User: The target is the head-tail joining protein: MLSGYVPVTRRRRGPASKDQYGNPVPGQWENVALPPAVFAPATSTEPISAGAMPVTVPAALYWRNTTIDVTAEDHLIVDGIEYRVEGRPSPYPKGMVVQIRANEDKVSE
The starting binder is a nanobody, with both chains numbered sequentially: QVQLVESGGGLVQAEGSLRLSCLVSGDIFVLSRLGWYRQAPGKQREFVARIFFLGRTKYADSVRGRFTISKDNSKKTLYLQMGSLQPEDTAVYYCRLIFADSYWGQGTQVTVSS

The two are predicted to dock like this:
């Protein structure tokens, strides 16, 4: 493993199906390994107490010299923690950046 | 399905040592955050130790310097080396694997007699 790189797993809904009666059944989550990325957690986020939405922590994943098949509907697992994709990932000429976010209590577990 | 099986618990005298093992079925072991928790009778389950993907570790203050968490990726096994055991370390010890969801073992009893 290159120094500073972490494995990233993409979690994506698979195709929906139907049961024996024709009723829709949601697709199952499917895990696919992505190339390792540089993981950049945010510096800090002040907790918001009582009566507010759960506190979330932003972070970013960087890939160099490649594009990665990730959409806004995907979740990404890094170091066991599931992050949601924030916004739309955009390729850059020298790589790709994906902004991600997860609940603070999950990140600190 | 991911299954976790703890072993290595038992009865030990104060100041003694034990090594707990947690065997994990499944290839996600190497991708997961892993840890040990314990629950004494009448108390809530509490954090003991954690090992992150890149090998960094974290310990509860009550066990720092006495316990060592480690893992063997080829054997898909998580370990907890417990030294200088005291009666207050008596608890059921659980291993935990986090990969999106949390997965728990059934626990192994550790009893430290005075």
């Amino acid at each position: 493993m290159l120094s500073g790189y972490v494995p990233v797993t993409r979690r994506r809904r698979g195709p929906a199906s139907k049961d024996q009666y024709g009723n829709p059944v949601p697709g199952q989550w499917e895990n696919v390994a992505l190339p390792p990325a540089v993981f950049a957690p945010a510096t800090s986020t002040e907790p918001i107490s009582a009566g507010a939405m759960p506190v979330t922590v932003p972070a970013a994943l960087y890939w160099r010299n490649t594009t990665i098949d990730v959409t806004a509907e995907d979740h990404l697992i890094v170091d066991g923690i599931e992050y949601r994709v924030e916004g739309r990932p955009s390729p850059y000429p020298k790589g790709m950046v994906v902004q991600i976010r997860a609940n603070e209590d999950k990140v600190s577990e | 399905q991911v299954q976790l099986v703890e072993s290595g618990g038992g009865l030990v005298q104060a100041e003694g040592s034990l090594r707990l093992s947690c065997l994990v079925s499944g290839d996600i072991f190497v991708l997961s955050r892993l840890g040990w928790y314990r629950q004494a009778p009448g108390k809530q389950r509490e954090f003991v130790a954690r090992i992150f993907f890149l090998g960094r570790t974290k310990y509860a203050d009550s066990v720092r310097g006495r316990f060592t968490i480690s893992k063997d990726n080829s054997k898909k096994t998580l370990y907890l080396q417990m030294g200088s055991l005291q009666p207050e370390d008596t608890a059921v010890y659980y291993c935990r694997l986090i990969f999106a969801d949390s997965y728990w073992g059934q626990g192994t009893q550790v009893t430290v007699s005075s």

Model: All structures and effects on binding discussed here are computed by a model, not measured.

User: What happens if the first step makes the binder replacements Arg33Ile, Phe53Met and Asp101Tyr?

Model: They are predicted to destabilize the complex greatly, so the starting design remains the template for further changes. The binder's Arg33 forms a salt bridge with target Asp79, which isoleucine cannot do, and its Phe53 rests against target Met1, Val6, Pro7 and Asp79. The variant has no reliable modelled pose, so its new contacts are unknown.

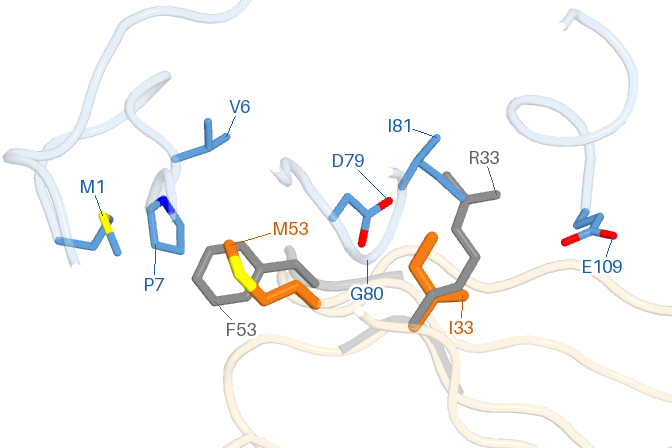
Arg33Ile and Phe53Met are overlaid on the template pose near target Val6, Pro7 and Asp79, with old side chains gray, new ones orange and target residues blue. Throughout, dashed lines are the polar contacts of just the one model drawn; a bond that most other predictions lack is treated as absent in the text.

User: What about Phe52Asn, Leu54Arg and Ala100Gly?

Model: This step is predicted to be helpful, and all three replacements enter the template. Binder Asn52 still touches target Asp79, while the new arginine adds hydrogen bonds to the backbone of target Ser3 and Tyr5. Glycine gives up alanine's packing against target Ile77 and Glu82 but keeps the backbone hydrogen bond to Gly80. Next door, binder Asp101 gains a salt bridge with target Arg11.

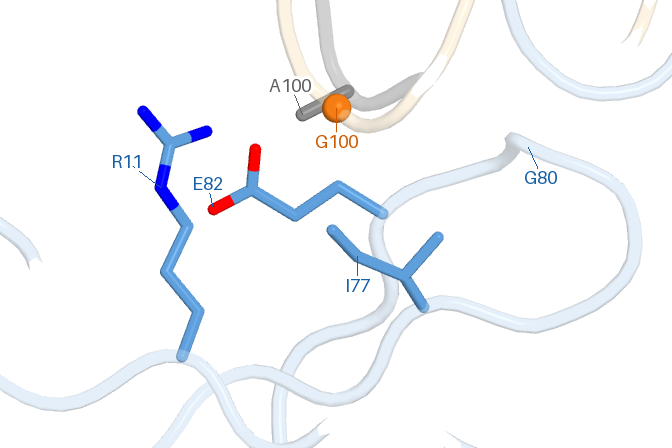
Ala100Gly is shown with target Arg11, Ile77, Gly80 and Glu82.

User: How do Arg33Trp and Phe53Lys fare?

Model: The variant is predicted to bind much more weakly and is set aside. It cannot be placed with confidence, but tryptophan lacks the charge to pair with target Asp79, and lysine probably suits the target's nonpolar Val6 and Pro7 poorly.

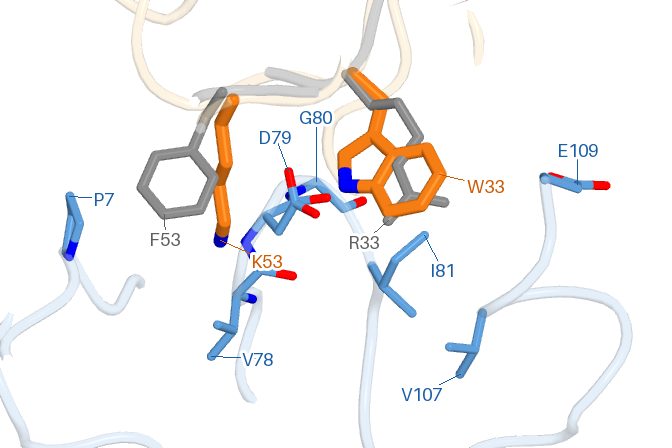
Arg33Trp and Phe53Lys are overlaid on the template pose near target Pro7, Asp79 and Glu109.

User: And Arg54Lys with Arg96Gly?

Model: The pair is predicted to be harmful, so the template stands. Lysine keeps the positive charge but not the hydrogen bonds to target Ser3 and Tyr5, and glycine removes a salt bridge between CDR3 and target Glu109. Either loss could be responsible.

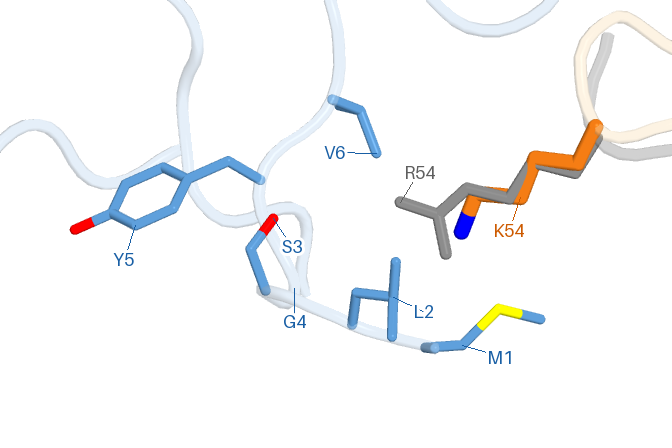
Arg54Lys is shown beside target Ser3, Tyr5 and Val6.

User: What do Arg96Lys and Phe99Ile do?

Model: They are predicted to destabilize the complex severely and are dropped. In the template, the arginine pairs with target Glu109 and the phenylalanine lies against target Thr9 and Ile77. Charge and nonpolar character are conserved, so reach or shape may matter, though no dependable pose is available to confirm this.

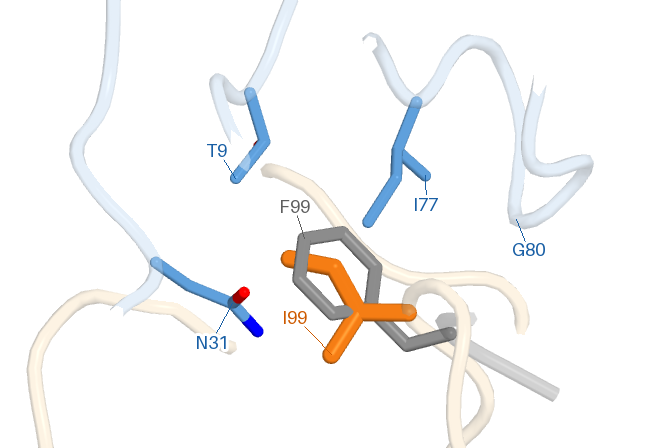
Phe99Ile is shown with target Thr9, Asn31 and Ile77.

User: Suppose the replacements are Asn52Tyr and Gly100Phe.

Model: Much weaker binding is predicted, and neither is kept. Both put large rings where small residues meet the target, at its Asp79 and Gly80. Crowding is plausible, particularly in place of glycine, but the variant's placement is too uncertain to tell.

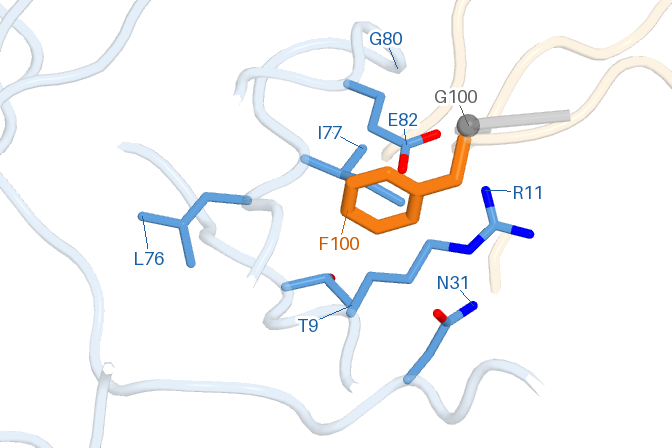
Gly100Phe is overlaid on the template pose near target Arg11, Gly80 and Glu82.

User: What follows from Leu31Ile and Arg50Gly?

Model: This step is predicted to be very harmful and is discarded. Isoleucine touches target Pro7 as leucine does, but glycine loses arginine's packing and hydrogen bond at target Glu109. The binder shifts, and its Arg33 lets go of the backbone of target Val107, suggesting that the two arginines hold this stretch together.

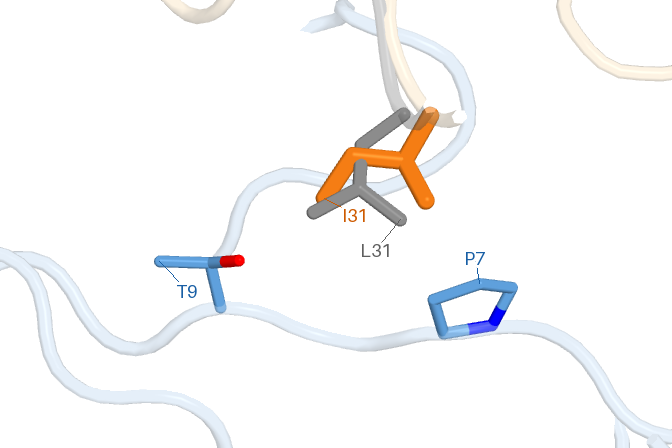
Leu31Ile is shown beside target Pro7 and Thr9.

User: How about Val30Gly and Ile98Leu?

Model: Together they are predicted to stabilize the complex, and both join the template. Binder Ile98 only grazes the target, whereas leucine, branching farther from the backbone, settles against target Gly80. That closer fit may explain the gain. Binder position 30 makes no lasting contact either way, though it could act indirectly.

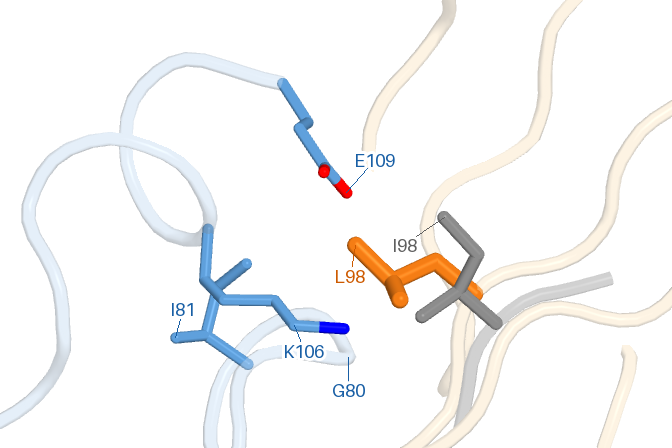
Ile98Leu is shown with target Gly80, Ile81 and Glu109.

User: What is the effect of Gly100Lys and Asp101Glu?

Model: The design is predicted to bind far more weakly, leaving the template unchanged. Lysine packs against target Glu82 but brings its positive charge close to target Arg11, while glutamate fails to keep aspartate's salt bridge to that arginine. An attraction appears to be traded for a repulsion.

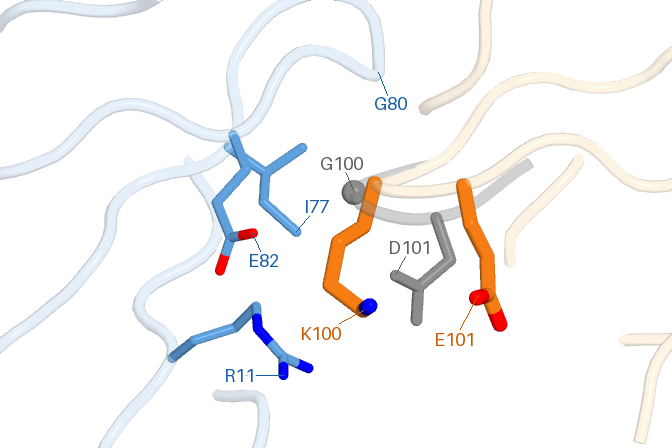
Gly100Lys and Asp101Glu are shown with target Arg11, Gly80 and Glu82.

User: And Leu31Ile, Arg33Tyr and Arg54Tyr together?

Model: They are predicted to be harmful and are not retained. Binder Tyr33 only brushes target Asp79, losing the salt bridge and the hydrogen bonds to the backbone of target Val107 and Glu109. The binder moves, and its Arg50 releases target Ser108 and Glu109. A new backbone bond from binder Ile31 to target Gly80, and packing of binder Tyr54 against target Val6, apparently do not compensate.

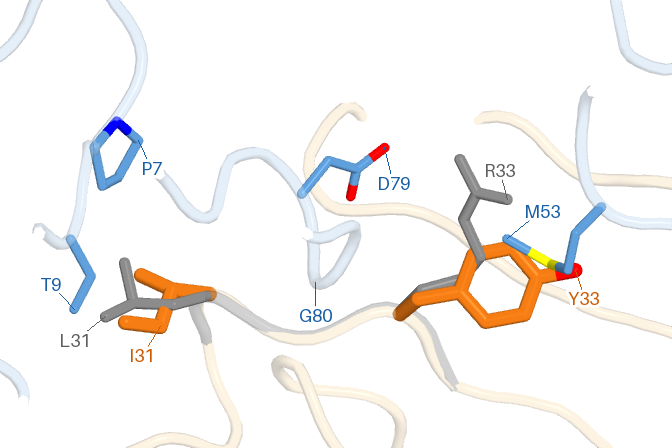
Arg33Tyr and Leu31Ile are shown near target Pro7, Asp79 and Gly80, with the template overlaid on the new pose.

User: What comes of Phe53Asn and Phe99Gly?

Model: A large destabilization is predicted, so both phenylalanines stay. One ring covers target Val6 and Pro7, the other target Thr9 and Ile77. Removing both probably sacrifices much of the nonpolar packing, although no trustworthy pose emerges.

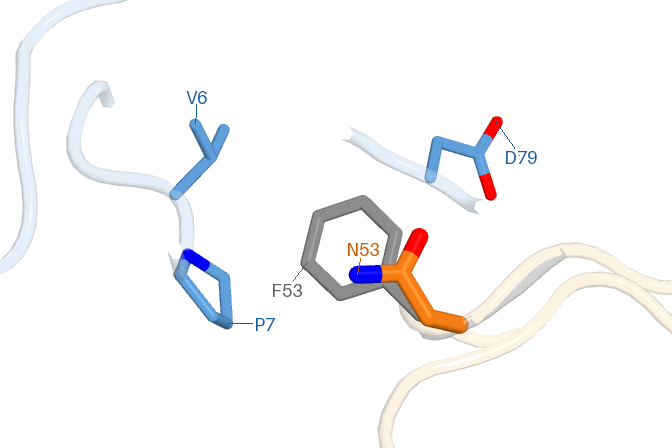
Phe53Asn is overlaid on the template pose near target Val6, Pro7 and Asp79.

User: How does a step with Leu98Ile and Gly100Ser turn out?

Model: It is predicted to weaken binding and is dropped. Isoleucine loosens the contact with target Gly80. Serine adds packing against target Ile77 and a hydrogen bond to target Glu82, yet binder Asp101 loses its salt bridge to target Arg11. That bridge is also absent with alanine at binder position 100, so glycine may help the loop form it.

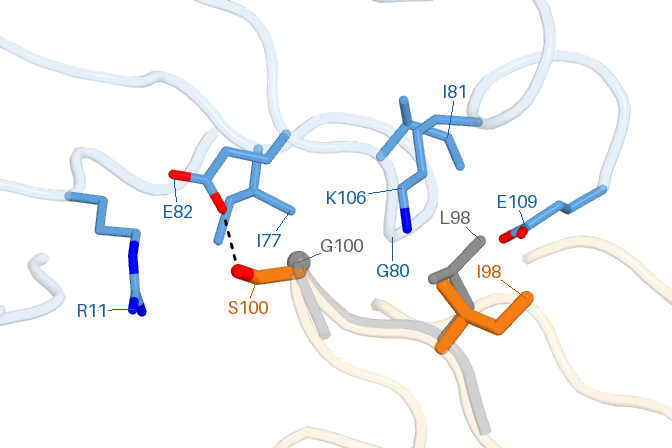
Gly100Ser and Leu98Ile are shown with target Arg11, Gly80 and Glu82.

User: What about Leu31Ile and Arg33Tyr with Phe53Ile?

Model: This combination is predicted to destabilize the complex, and the template holds. Both isoleucines touch target Pro7, but phenylalanine's contact with target Val6 disappears. Tyrosine again forfeits the salt bridge to target Asp79, and again the binder shifts and its Arg50 detaches from target Ser108 and Glu109.

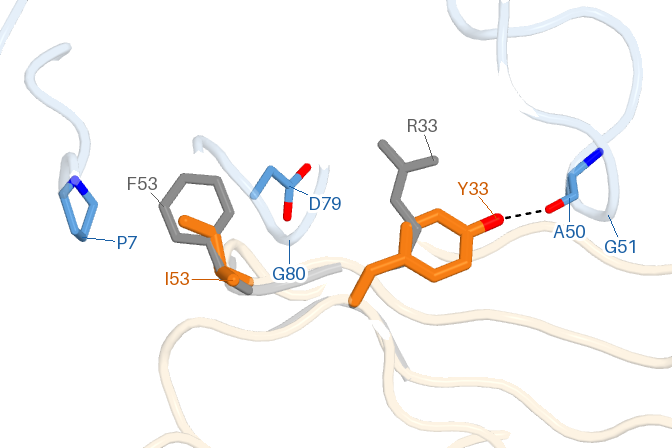
Arg33Tyr and Phe53Ile are shown near target Pro7, Asp79 and Gly80, with the template overlaid on the new pose.

User: And if Phe53Ile comes with Arg33Ser?

Model: That variant is predicted to bind more weakly and is not kept. Serine is too short to reproduce arginine's hold on target Asp79, Val107 and Glu109, and isoleucine again misses target Val6. Binder Asn52 gains a hydrogen bond to target Asp79, while binder Arg54 loses one to target Tyr5.

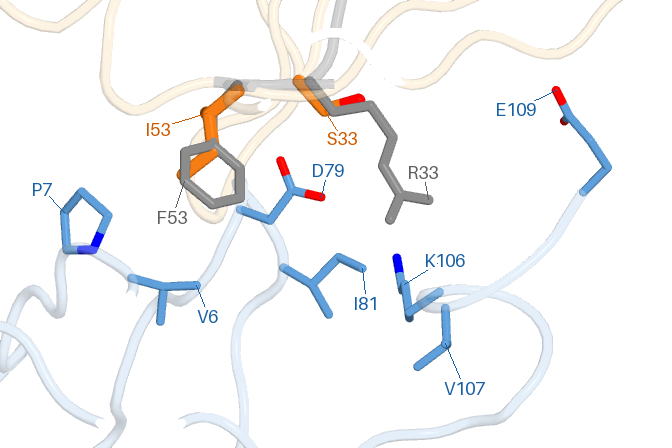
Arg33Ser and Phe53Ile are shown with target Val6, Asp79, Val107 and Glu109.

User: What do Phe53Ser and Arg96Val bring?

Model: The prediction is that they are harmful, so neither carries forward. Serine makes an extra hydrogen bond to target Asp79 but abandons target Val6 and Pro7, and valine cannot maintain the salt bridge to target Glu109. The added bond seems not to repay these losses.

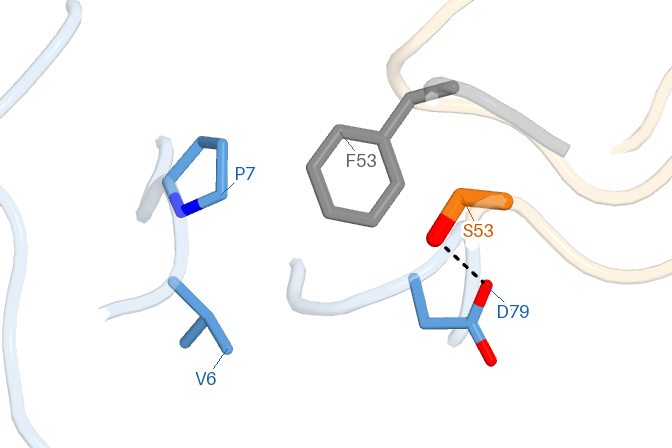
Phe53Ser is shown with target Val6, Pro7 and Asp79.

User: How do Arg54Asp and Gly55Asp fare?

Model: The variant is predicted to bind more tightly and becomes the template. Neither aspartate contacts the target consistently, and the hydrogen bond to target Tyr5 is lost. However, binder Asn52 gains a hydrogen bond and binder Arg56 a salt bridge, both with target Asp79. The benefit may therefore be indirect, through how CDR2 presents these neighbours.

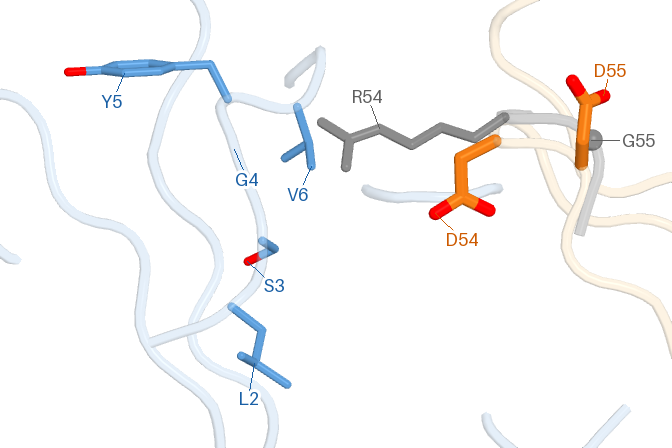
Arg54Asp and Gly55Asp are shown with target Ser3, Tyr5 and Val6.

User: What happens with Arg33Lys, Arg56Lys and Phe99Ser?

Model: They are predicted to destabilize the complex sharply and are discarded. Neither lysine keeps arginine's salt bridge to target Asp79. Serine leaves target Thr9 and Ile77 and bonds to the backbone of target Gly80 and Ile81. The binder repositions, and new contacts, including a salt bridge from its Asp27 to target Arg11, evidently fall short.

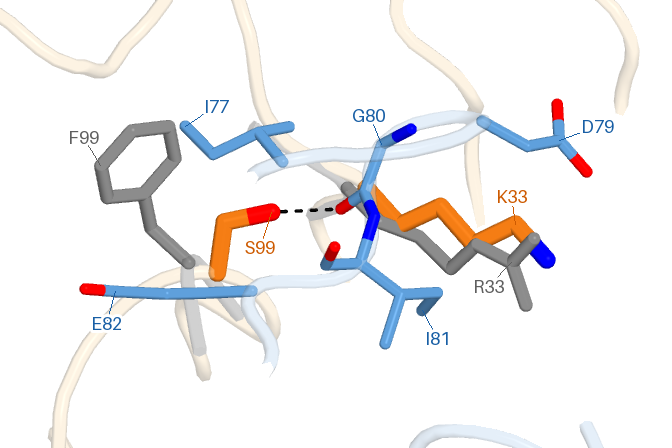
Arg33Lys and Phe99Ser are shown near target Ile77, Asp79 and Gly80, with the template overlaid on the new pose.

User: Which design is best overall, and what does this target want?

Model: The best carries Val30Gly, Phe52Asn, Leu54Asp, Gly55Asp, Ile98Leu and Ala100Gly. It is predicted to bind far more tightly than the start, with a confidently modelled interface: QVQLVESGGGLVQAEGSLRLSCLVSGDIFGLSRLGWYRQAPGKQREFVARINFDDRTKYADSVRGRFTISKDNSKKTLYLQMGSLQPEDTAVYYCRLLFGDSYWGQGTQVTVSS

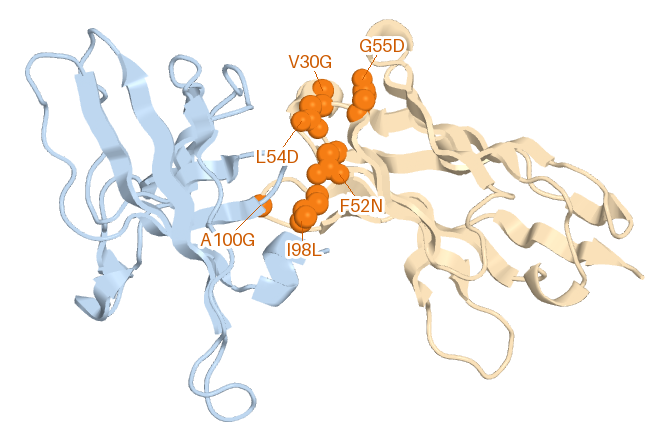
The final complex shows the target in pale blue and the binder in pale orange, with side chains that differ from the start as orange spheres.

Because replacements always come in groups, individual roles are inferred. The predictions favor binder arginines facing the target's acidic residues: Arg33 and Arg56, supported by Asn52, at target Asp79, and Arg50 and Arg96 at target Glu109. They also favor nonpolar packing, with binder Leu31 and Phe53 on target Pro7, binder Leu98 on target Gly80, and binder Phe99 on target Thr9 and Ile77. Glycine suits binder position 100, beside an Asp101 that pairs with target Arg11.

The predictions argue against replacing those arginines, even with lysine, trading the two aromatic rings for smaller or polar side chains, or adding bulk or positive charge at binder position 100.